Student: The target is a PAS fold-3 domain-containing protein from Rhizobiaceae: MDDPALSGRETMKTDDALALLAAFVGRNDCPACSPVIEVLCSLPLSGVWKSELASGLLFWSPAVFDIYGFEQAEGPINFSRGMGSYHPEDREPLFEVIDRATRDRHGFSFNLRIKPGHATDDDDGWIFIRTEARFHVNEQGLDEIYGSVGISGSDERFIRTA

The starting nanobody, numbered sequentially, is: QVQLVESGGGLVQAGDSLRLSCAASGRTYLINAMGWFRQAPGKERERVASIETLDGTTDYADSVKGRFTISRDNAKRTLYLQMNTLKPEDTAVYYCAALDFEGYLYWGQGTQVTVSS

Computed backbone of the complex, before any changes:
């Protein structure tokens, strides 16, 4: 399905997501620079991301920009800008799980709320997103976290370590 | 959330160079910009130089342009200020600062720079 002309699939299959993450993590320049990554990153309703925690940079596939309601961009954004989309009550728990993942070198998953950039200012603009994340040390010895994100069908708020 | 510790200050002669360091720890991934400020005795604290996290855009006070250079080393989580051609009017306590995504400004304790004639 993963062609835009075949759109109608709501989520990536697990094997496809794992293959995409493996290919995505192996790139040092731009997440969408490889023709294969570009095709996979155009899949609807799910995206992939990588964070260089020491630099404060966050790399998003095109679908992640759509999920967060940001204008498409080449290259990274501030990690902090992505964090600004989260519900205030969800921020500290998110920062804590990132701290634990880095300290203990493990992944995490969560179902938390964001307000997309195109949403209205009223209280009805919050949506739940689902993230699955892994920890990695890159070839420069710097800590990275990476994973997938999608719009969630569940309003059950949670954070879990892997 | 973020802790900043400056080092590298001291007593130097006019015309000398000095390099300041600022070690950052904690949730540094929340920081949008970092910078150096200074405060001379009896004066207001003033911005010296700043650097943006995303694109590394730098900005300098007019009084230090061409003489000072701000830079950072992400692997070491360290901010630097290279100060060349120092003048007596550069004498001050230099502070490292970091601006988080919510607009909160974190400060270090400062390091003294004294430039004698």
């Amino acid at each position: 399905m993963d062609d835009p002309a075949l759109s109608g699939r709501e989520t990536m299959k697990t094997d496809d997501a794992l293959a995409l993450l493996a290919a995505f993590v192996g790139r040092n320049d731009c997440p969408a620079c490889s023709p294969v990554i570009e095709v996979l990153c155009s899949l609807p309703l799910s995206g992939v991301w990588k964070s260089e925690l020491a630099s404060g940079l966050l790399f998003w596939s095109p679908a992640v920009f759509d999920i967060y309601g940001f204008e498409q961009a080449e290259g990274p954004i501030n990690f902090s800008r992505g964090m600004g989309s989260y519900h205030p009550e969800d921020r500290e728990p998110l920062f804590e799980v990132i701290d634990r993942a880095t300290r203990d070198r493990h992944g995490f998953s969560f179902n938390l709320r964001i307000k997309p950039g195109h949403a209205t200012d009223d209280d009805d603009g919050w949506i739940f997103i689902r993230t699955e994340a892994r920890f990695h040390v890159n070839e420069q010895g710097l800590d990275e976290i990476y994973g997938s994100v999608g719009i969630s069908g569940s309003d059950e708020r949670f954070i879990r370590t892997a | 959330q973020v802790q900043l510790v400056e080092s590298g200050g001291g007593l130097v002669q006019a015309g000398d160079s000095l390099r300041l360091s600022c070690a950052a720890s904690g949730r540094t991934y929340l920081i949008n910009a970092m910078g150096w400020f200074r405060q001379a005795p009896g004066k207001e604290r003033e911005r010296v130089a700043s650097i943006e996290t995303l694109d590394g855009t730098t900005d300098y006070a007019d009084s230090v342009k061409g003489r000072f250079t701000i830079s950072r080393d992400n692997a070491k989580r360290t901010l630097y200020l290279q100060m060349n051609t120092l003048k007596p009017e550069d004498t001050a306590v230099y502070y490292c600062a970091a601006l988080d995504f919510e607009g909160y400004l974190y400060w270090g304790q400062g390091t003294q720079v004294t430039v004698s004639s």

Tutor: Every structure and binding outcome here is a computed prediction rather than a measurement.

Student: What do N32H, L54I and F101L do in the first trial?

Tutor: The variant is predicted to bind more weakly, so the starting design stays. In CDR1, His32 rests against target Asn78, losing Asn32's hydrogen bond to target Ser80. In CDR2, Ile54 keeps leucine's contacts with target Pro76 and Ile77 and adds Asn78. In CDR3, Leu101 touches only Ser80, whereas phenylalanine also reached target Gly84 and Phe95. Either loss could matter.

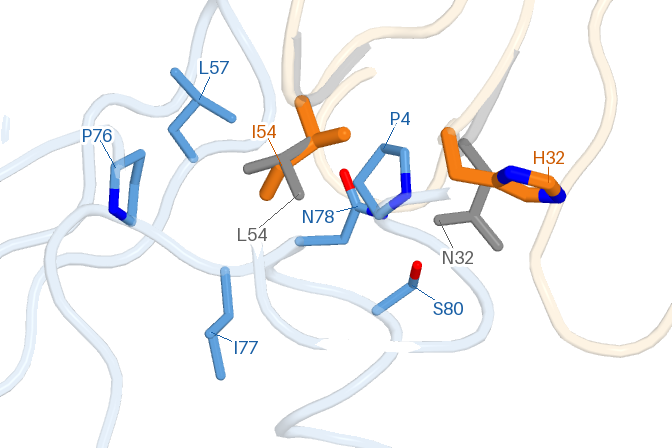
L54I and N32H near target Pro76, Ile77, Asn78 and Ser80, with the old binder overlaid on the new pose, old side chains gray, new ones orange and target residues blue. In every panel, a dashed line is a polar contact in that particular model; the text goes by what most predictions agree on, which may be fewer bonds.

Student: What about T28I and N32D, both in CDR1?

Tutor: This pair is predicted to bind more tightly and becomes the best design so far. Thr28 only grazed target Leu53, while the more hydrophobic Ile28 packs against target Ala54. Asp32, shaped like asparagine, preserves the Ser80 hydrogen bond, and its charge may strengthen it. Binder framework residue Arg72 also gains a hydrogen bond to Ala54's backbone. Neither substitution can be credited alone.

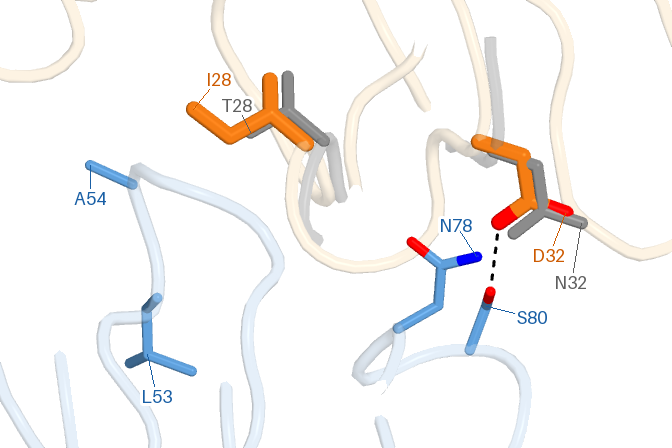
T28I and N32D beside target Leu53, Ala54, Asn78 and Ser80.

Student: On that design, how do Y29R, D32Y and F101Y fare?

Tutor: Predicted binding is far weaker, and no reliable pose emerges. Binder Tyr29 had packed against target Leu53, Phe79 and Ile98 and hydrogen-bonded to Asp99. Arginine plausibly suits that hydrophobic patch poorly, but the tyrosines could also disturb the contacts with Ser80 and Phe95.

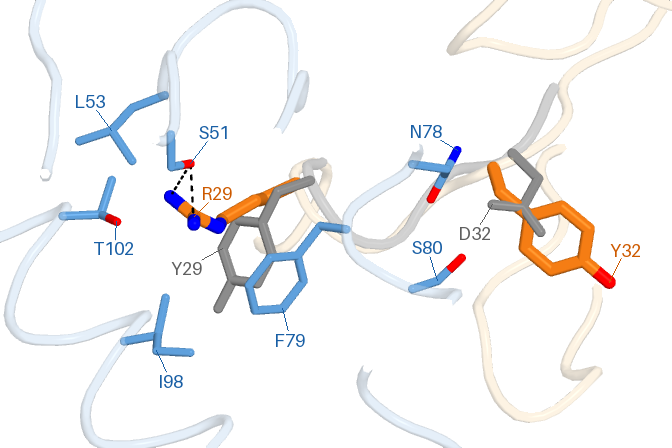
Y29R and D32Y with target Leu53, Phe79, Ser80 and Ile98.

Student: And R27P, I28F and L30V?

Tutor: These too are predicted to bind far more weakly, with the binder's placement uncertain. Proline cannot make Arg27's salt bridges to target Glu92 and Asp99, and may distort CDR1. Phenylalanine might crowd target Ala54, and valine might fall short of target Phe95, which Leu30 touched.

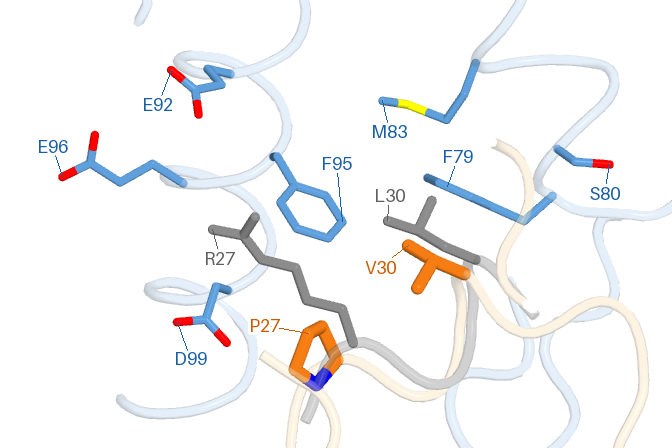
R27P and L30V near target Glu92, Phe95 and Asp99.

Student: What follows from D32F with L54D?

Tutor: The model predicts much weaker binding. Phe32 cannot hydrogen-bond through its side chain and only brushes target Asn78 and Ser80. Asp54 contacts Asn78 instead of the nonpolar Pro76 and Ile77 that leucine covered. New hydrogen bonds elsewhere, including binder Thr53 to Asn78, apparently do not compensate.

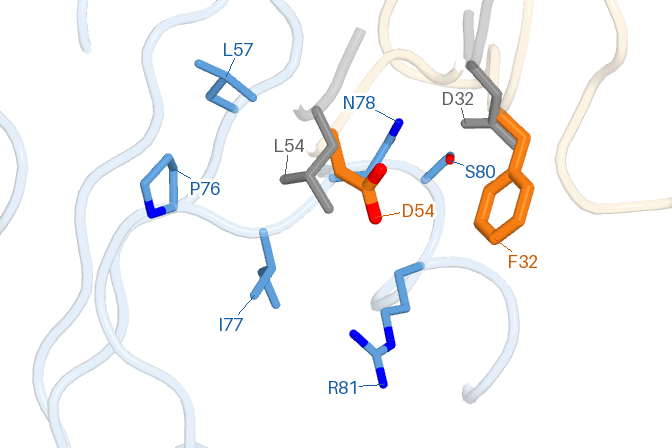
D32F and L54D beside target Pro76, Ile77, Asn78 and Ser80.

Student: How about I28V, L30F and D32E?

Tutor: The variant is predicted to bind far more weakly. Phe30 adds target Phe79 and Met83 to its Phe95 contact, and Glu32 still hydrogen-bonds to Ser80. However, the shorter Val28 loses target Ala54, binder Tyr29 loses target Leu53, and binder Glu102 loses its salt bridge to target Arg91. The larger side chains may shift the binder, trading local gains for wider losses.

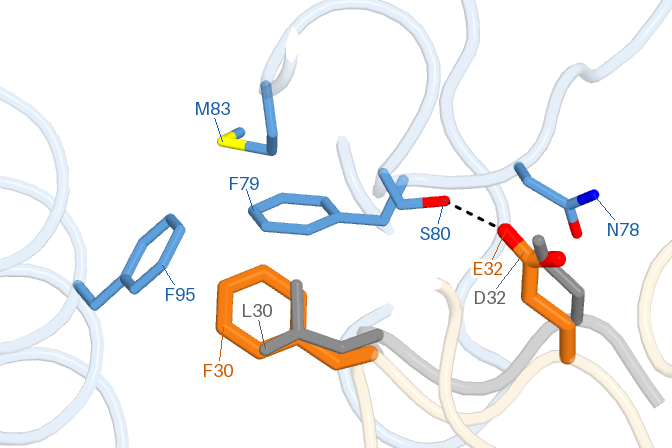
L30F and D32E with target Phe79, Ser80, Met83 and Phe95.

Student: What if Y29F accompanies L54D?

Tutor: Much weaker binding is again predicted. Phe29 stays against target Phe79 and Ile98 and adds Phe95, but loses Leu53 and, lacking a hydroxyl, the hydrogen bond to Asp99. Asp54 once more leaves Pro76 and Ile77. That recurring loss suggests a hydrophobic side chain belongs there, though L54D is never tested alone.

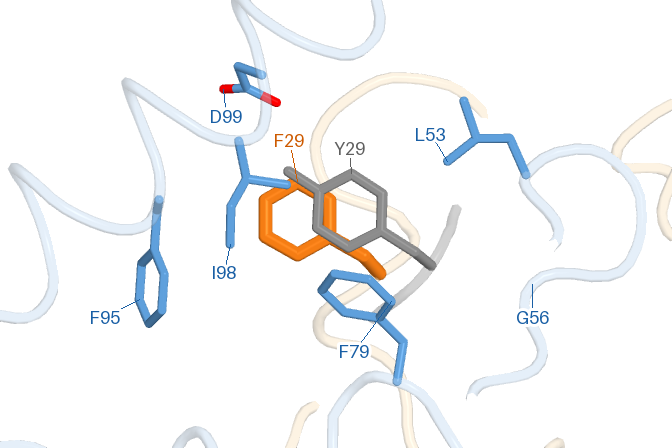
Y29F among target Leu53, Phe79, Phe95, Ile98 and Asp99.

Student: What do T57S in CDR2 and E102G and G103D in CDR3 do?

Tutor: They are predicted to make the nanobody bind more tightly, giving a new best design so far. Gly102 gives up the salt bridge to target Arg91, and binder positions 57 and 103 have no lasting target contact before or after. The contacts do not explain the gain.

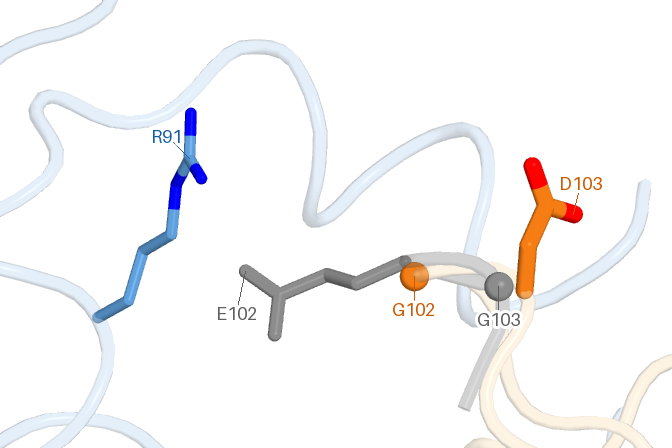
E102G and G103D with target Arg91.

Student: From there, what about M34L, E52D and G102E?

Tutor: That combination is predicted to bind more weakly. Glu102 restores the Arg91 salt bridge, while binder positions 34 and 52 remain without steady target contact. Binder Thr53 swaps its packing against target Gly56 for a hydrogen bond to Asn78, so CDR2 may be disturbed indirectly.

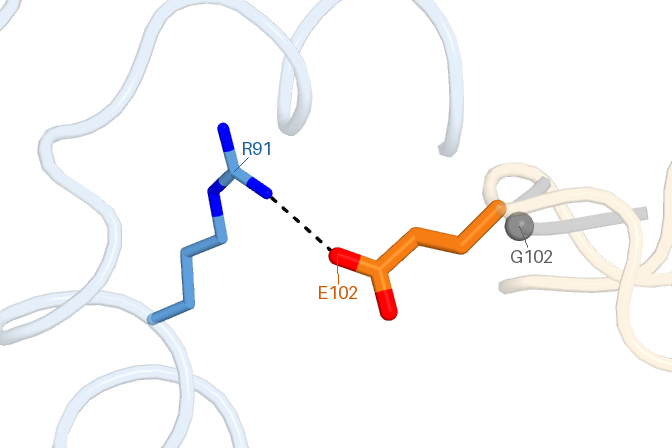
G102E beside target Arg91.

Student: And Y29E with F101L?

Tutor: Far weaker binding is expected, and the model finds no dependable pose. Glutamate replaces Tyr29's ring with a negative charge, probably unwelcome beside the target's hydrophobic patch and acidic Asp99. Leucine also removes the ring that lay against target Ser80, so the blame may be shared.

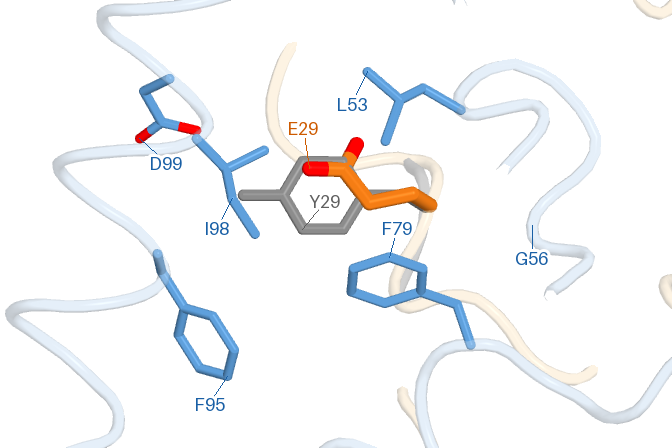
Y29E overlaid on the earlier design's pose, near target Leu53, Phe79, Ile98 and Asp99.

Student: How does the set E52D, G102E and Y104K compare?

Tutor: It is predicted to bind more weakly than the best design so far. Glu102 again pairs with target Arg91, and binder positions 52 and 104 make no steady target contact either way. Binder Thr53 again moves from Gly56 to Asn78, and binder Arg72 loses its hydrogen bond to Ala54. Both E52D variants show the Thr53 shift, hinting that the longer glutamate supports CDR2.

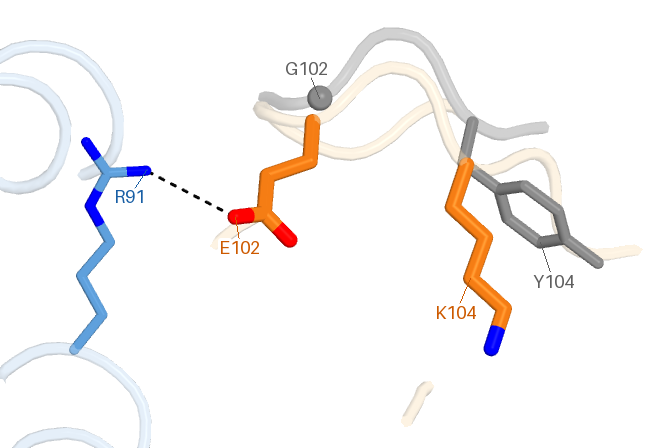
G102E and Y104K with target Arg91.

Student: What happens with Y29M, L30V and T53I?

Tutor: The prediction is much weaker binding, without a trustworthy pose. Methionine is hydrophobic but lacks Tyr29's flat ring and hydroxyl. Valine shortens the side chain facing target Phe95, and isoleucine adds bulk where Thr53 met target Gly56. Any of these could spoil the fit.

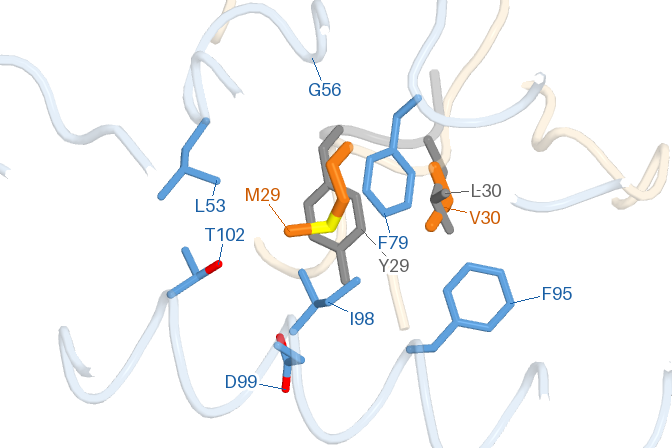
Y29M and L30V near target Leu53, Phe79, Phe95 and Ile98.

Student: And D100A, G102E and Y104K, all in CDR3?

Tutor: This variant is predicted to bind more tightly and is carried forward. Glu102 regains target Arg91, although binder Tyr29 loses its hydrogen bond to Asp99. Binder positions 100 and 104 have no steady target contact before or after. The same G102E and Y104K fared worse alongside E52D, so keeping Glu52, introducing Ala100, or both make the difference. The salt bridge alone cannot explain it.

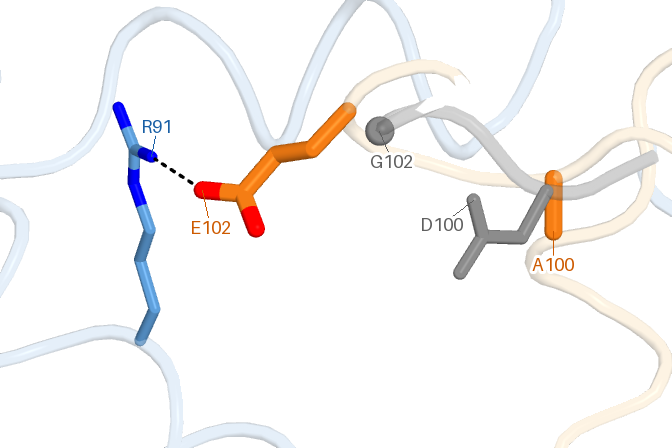
D100A and G102E with target Arg91.

Student: On this design, what do Y29F, D32T and L54N do?

Tutor: They are predicted to make it bind far more weakly. Phe29 keeps tyrosine's packing against target Leu53, Phe79 and Ile98, so suspicion falls on the others. Thr32 touches target Asn78 but loses the side-chain hydrogen bond to Ser80. Polar Asn54 leaves Pro76 and Ile77, merely skimming target Leu57 and Asn78.

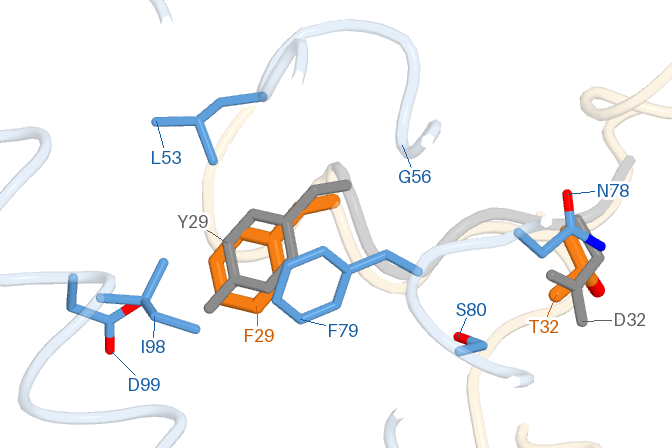
Y29F and D32T beside target Leu53, Asn78, Phe79, Ser80 and Ile98.

Student: What about Y29R, L30R and F101L?

Tutor: Predicted binding is much weaker, and the pose is unresolved. Two charged arginines replace residues that covered target Leu53, Phe79, Ile98 and Phe95, probably a poor match for that nonpolar surface. Leucine also replaces Phe101, whose ring by now spans target Ser80, Met83, Gly84, Arg91 and Phe95.

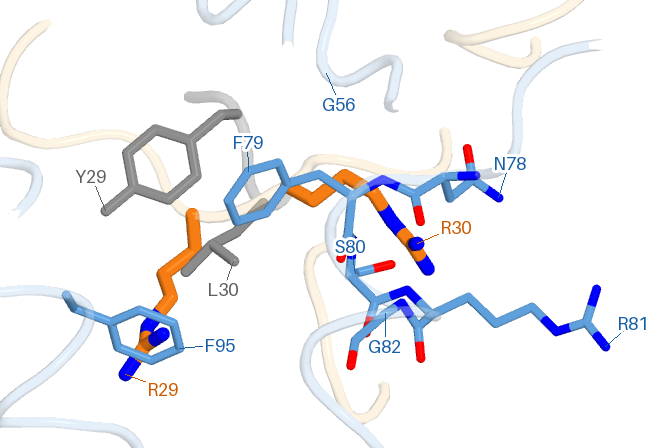
Y29R and L30R overlaid on the earlier design's pose, near target Phe79, Ser80 and Phe95.

Student: And L30N with F101D?

Tutor: The pair is predicted to bind more weakly. Asn30 still touches target Phe95, but the small, charged Asp101 keeps none of phenylalanine's contacts. Binder Tyr29 gains packing against Phe95 and recovers its Asp99 hydrogen bond, perhaps softening the loss.

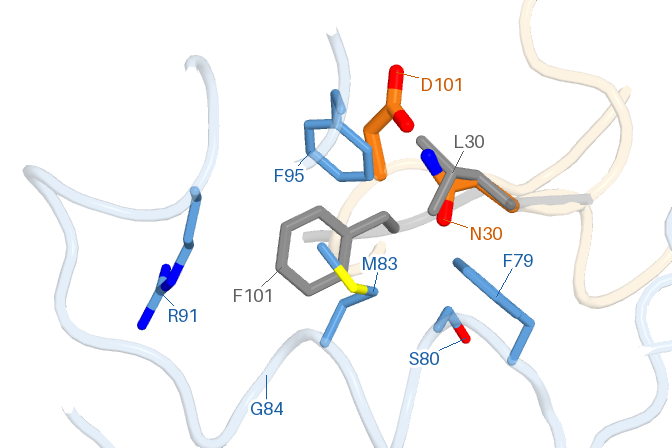
L30N and F101D near target Ser80, Met83, Gly84, Arg91 and Phe95.

Student: Which design is best overall?

Tutor: The one from the D100A, G102E and Y104K trial. It carries T28I, N32D, T57S, D100A, G103D and Y104K, with Glu102 restored, and is predicted to bind far more tightly than the start, with a confidently modelled interface.

Its sequence is: QVQLVESGGGLVQAGDSLRLSCAASGRIYLIDAMGWFRQAPGKERERVASIETLDGSTDYADSVKGRFTISRDNAKRTLYLQMNTLKPEDTAVYYCAALAFEDKLYWGQGTQVTVSS

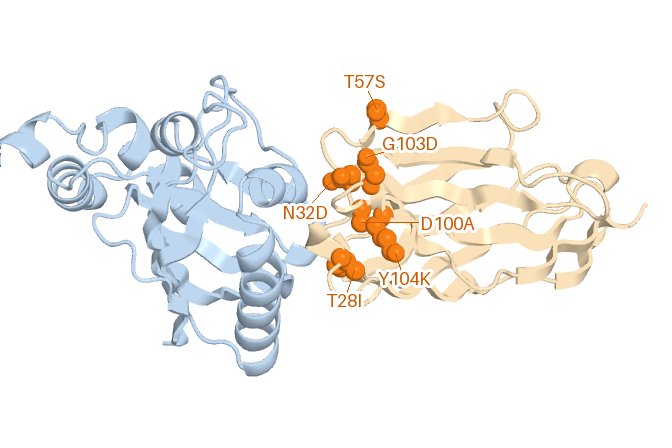
The whole final complex, with the target pale blue, the binder pale orange and side chains that differ from the start as orange spheres.

Student: So what does this target want from a binder?

Tutor: The predictions favor hydrophobic packing edged by polar contacts, though every trial combines substitutions, so individual preferences are inferences. The binder's aromatic Tyr29 covers target Leu53, Phe79 and Ile98, while its Leu30 and Phe101 meet Phe95. Its Ile28 suits target Ala54, and its Leu54 suits Pro76 and Ile77.

Around these, the predictions favor a short hydrogen-bond acceptor, Asp32, facing target Ser80, and a positive Arg27 facing Glu92 and Asp99. Binder Glu102 pairs with target Arg91, although one improvement comes without it. The framework contributes too, with Arg72 bonding to target Ala54's backbone and Arg77 pairing with target Asp143.

The predictions argue against charge at binder position 29, polar residues at 54, bulky ones at 32, replacing Leu30 or Phe101, and shortening Glu52, even though it makes no steady contact with the target.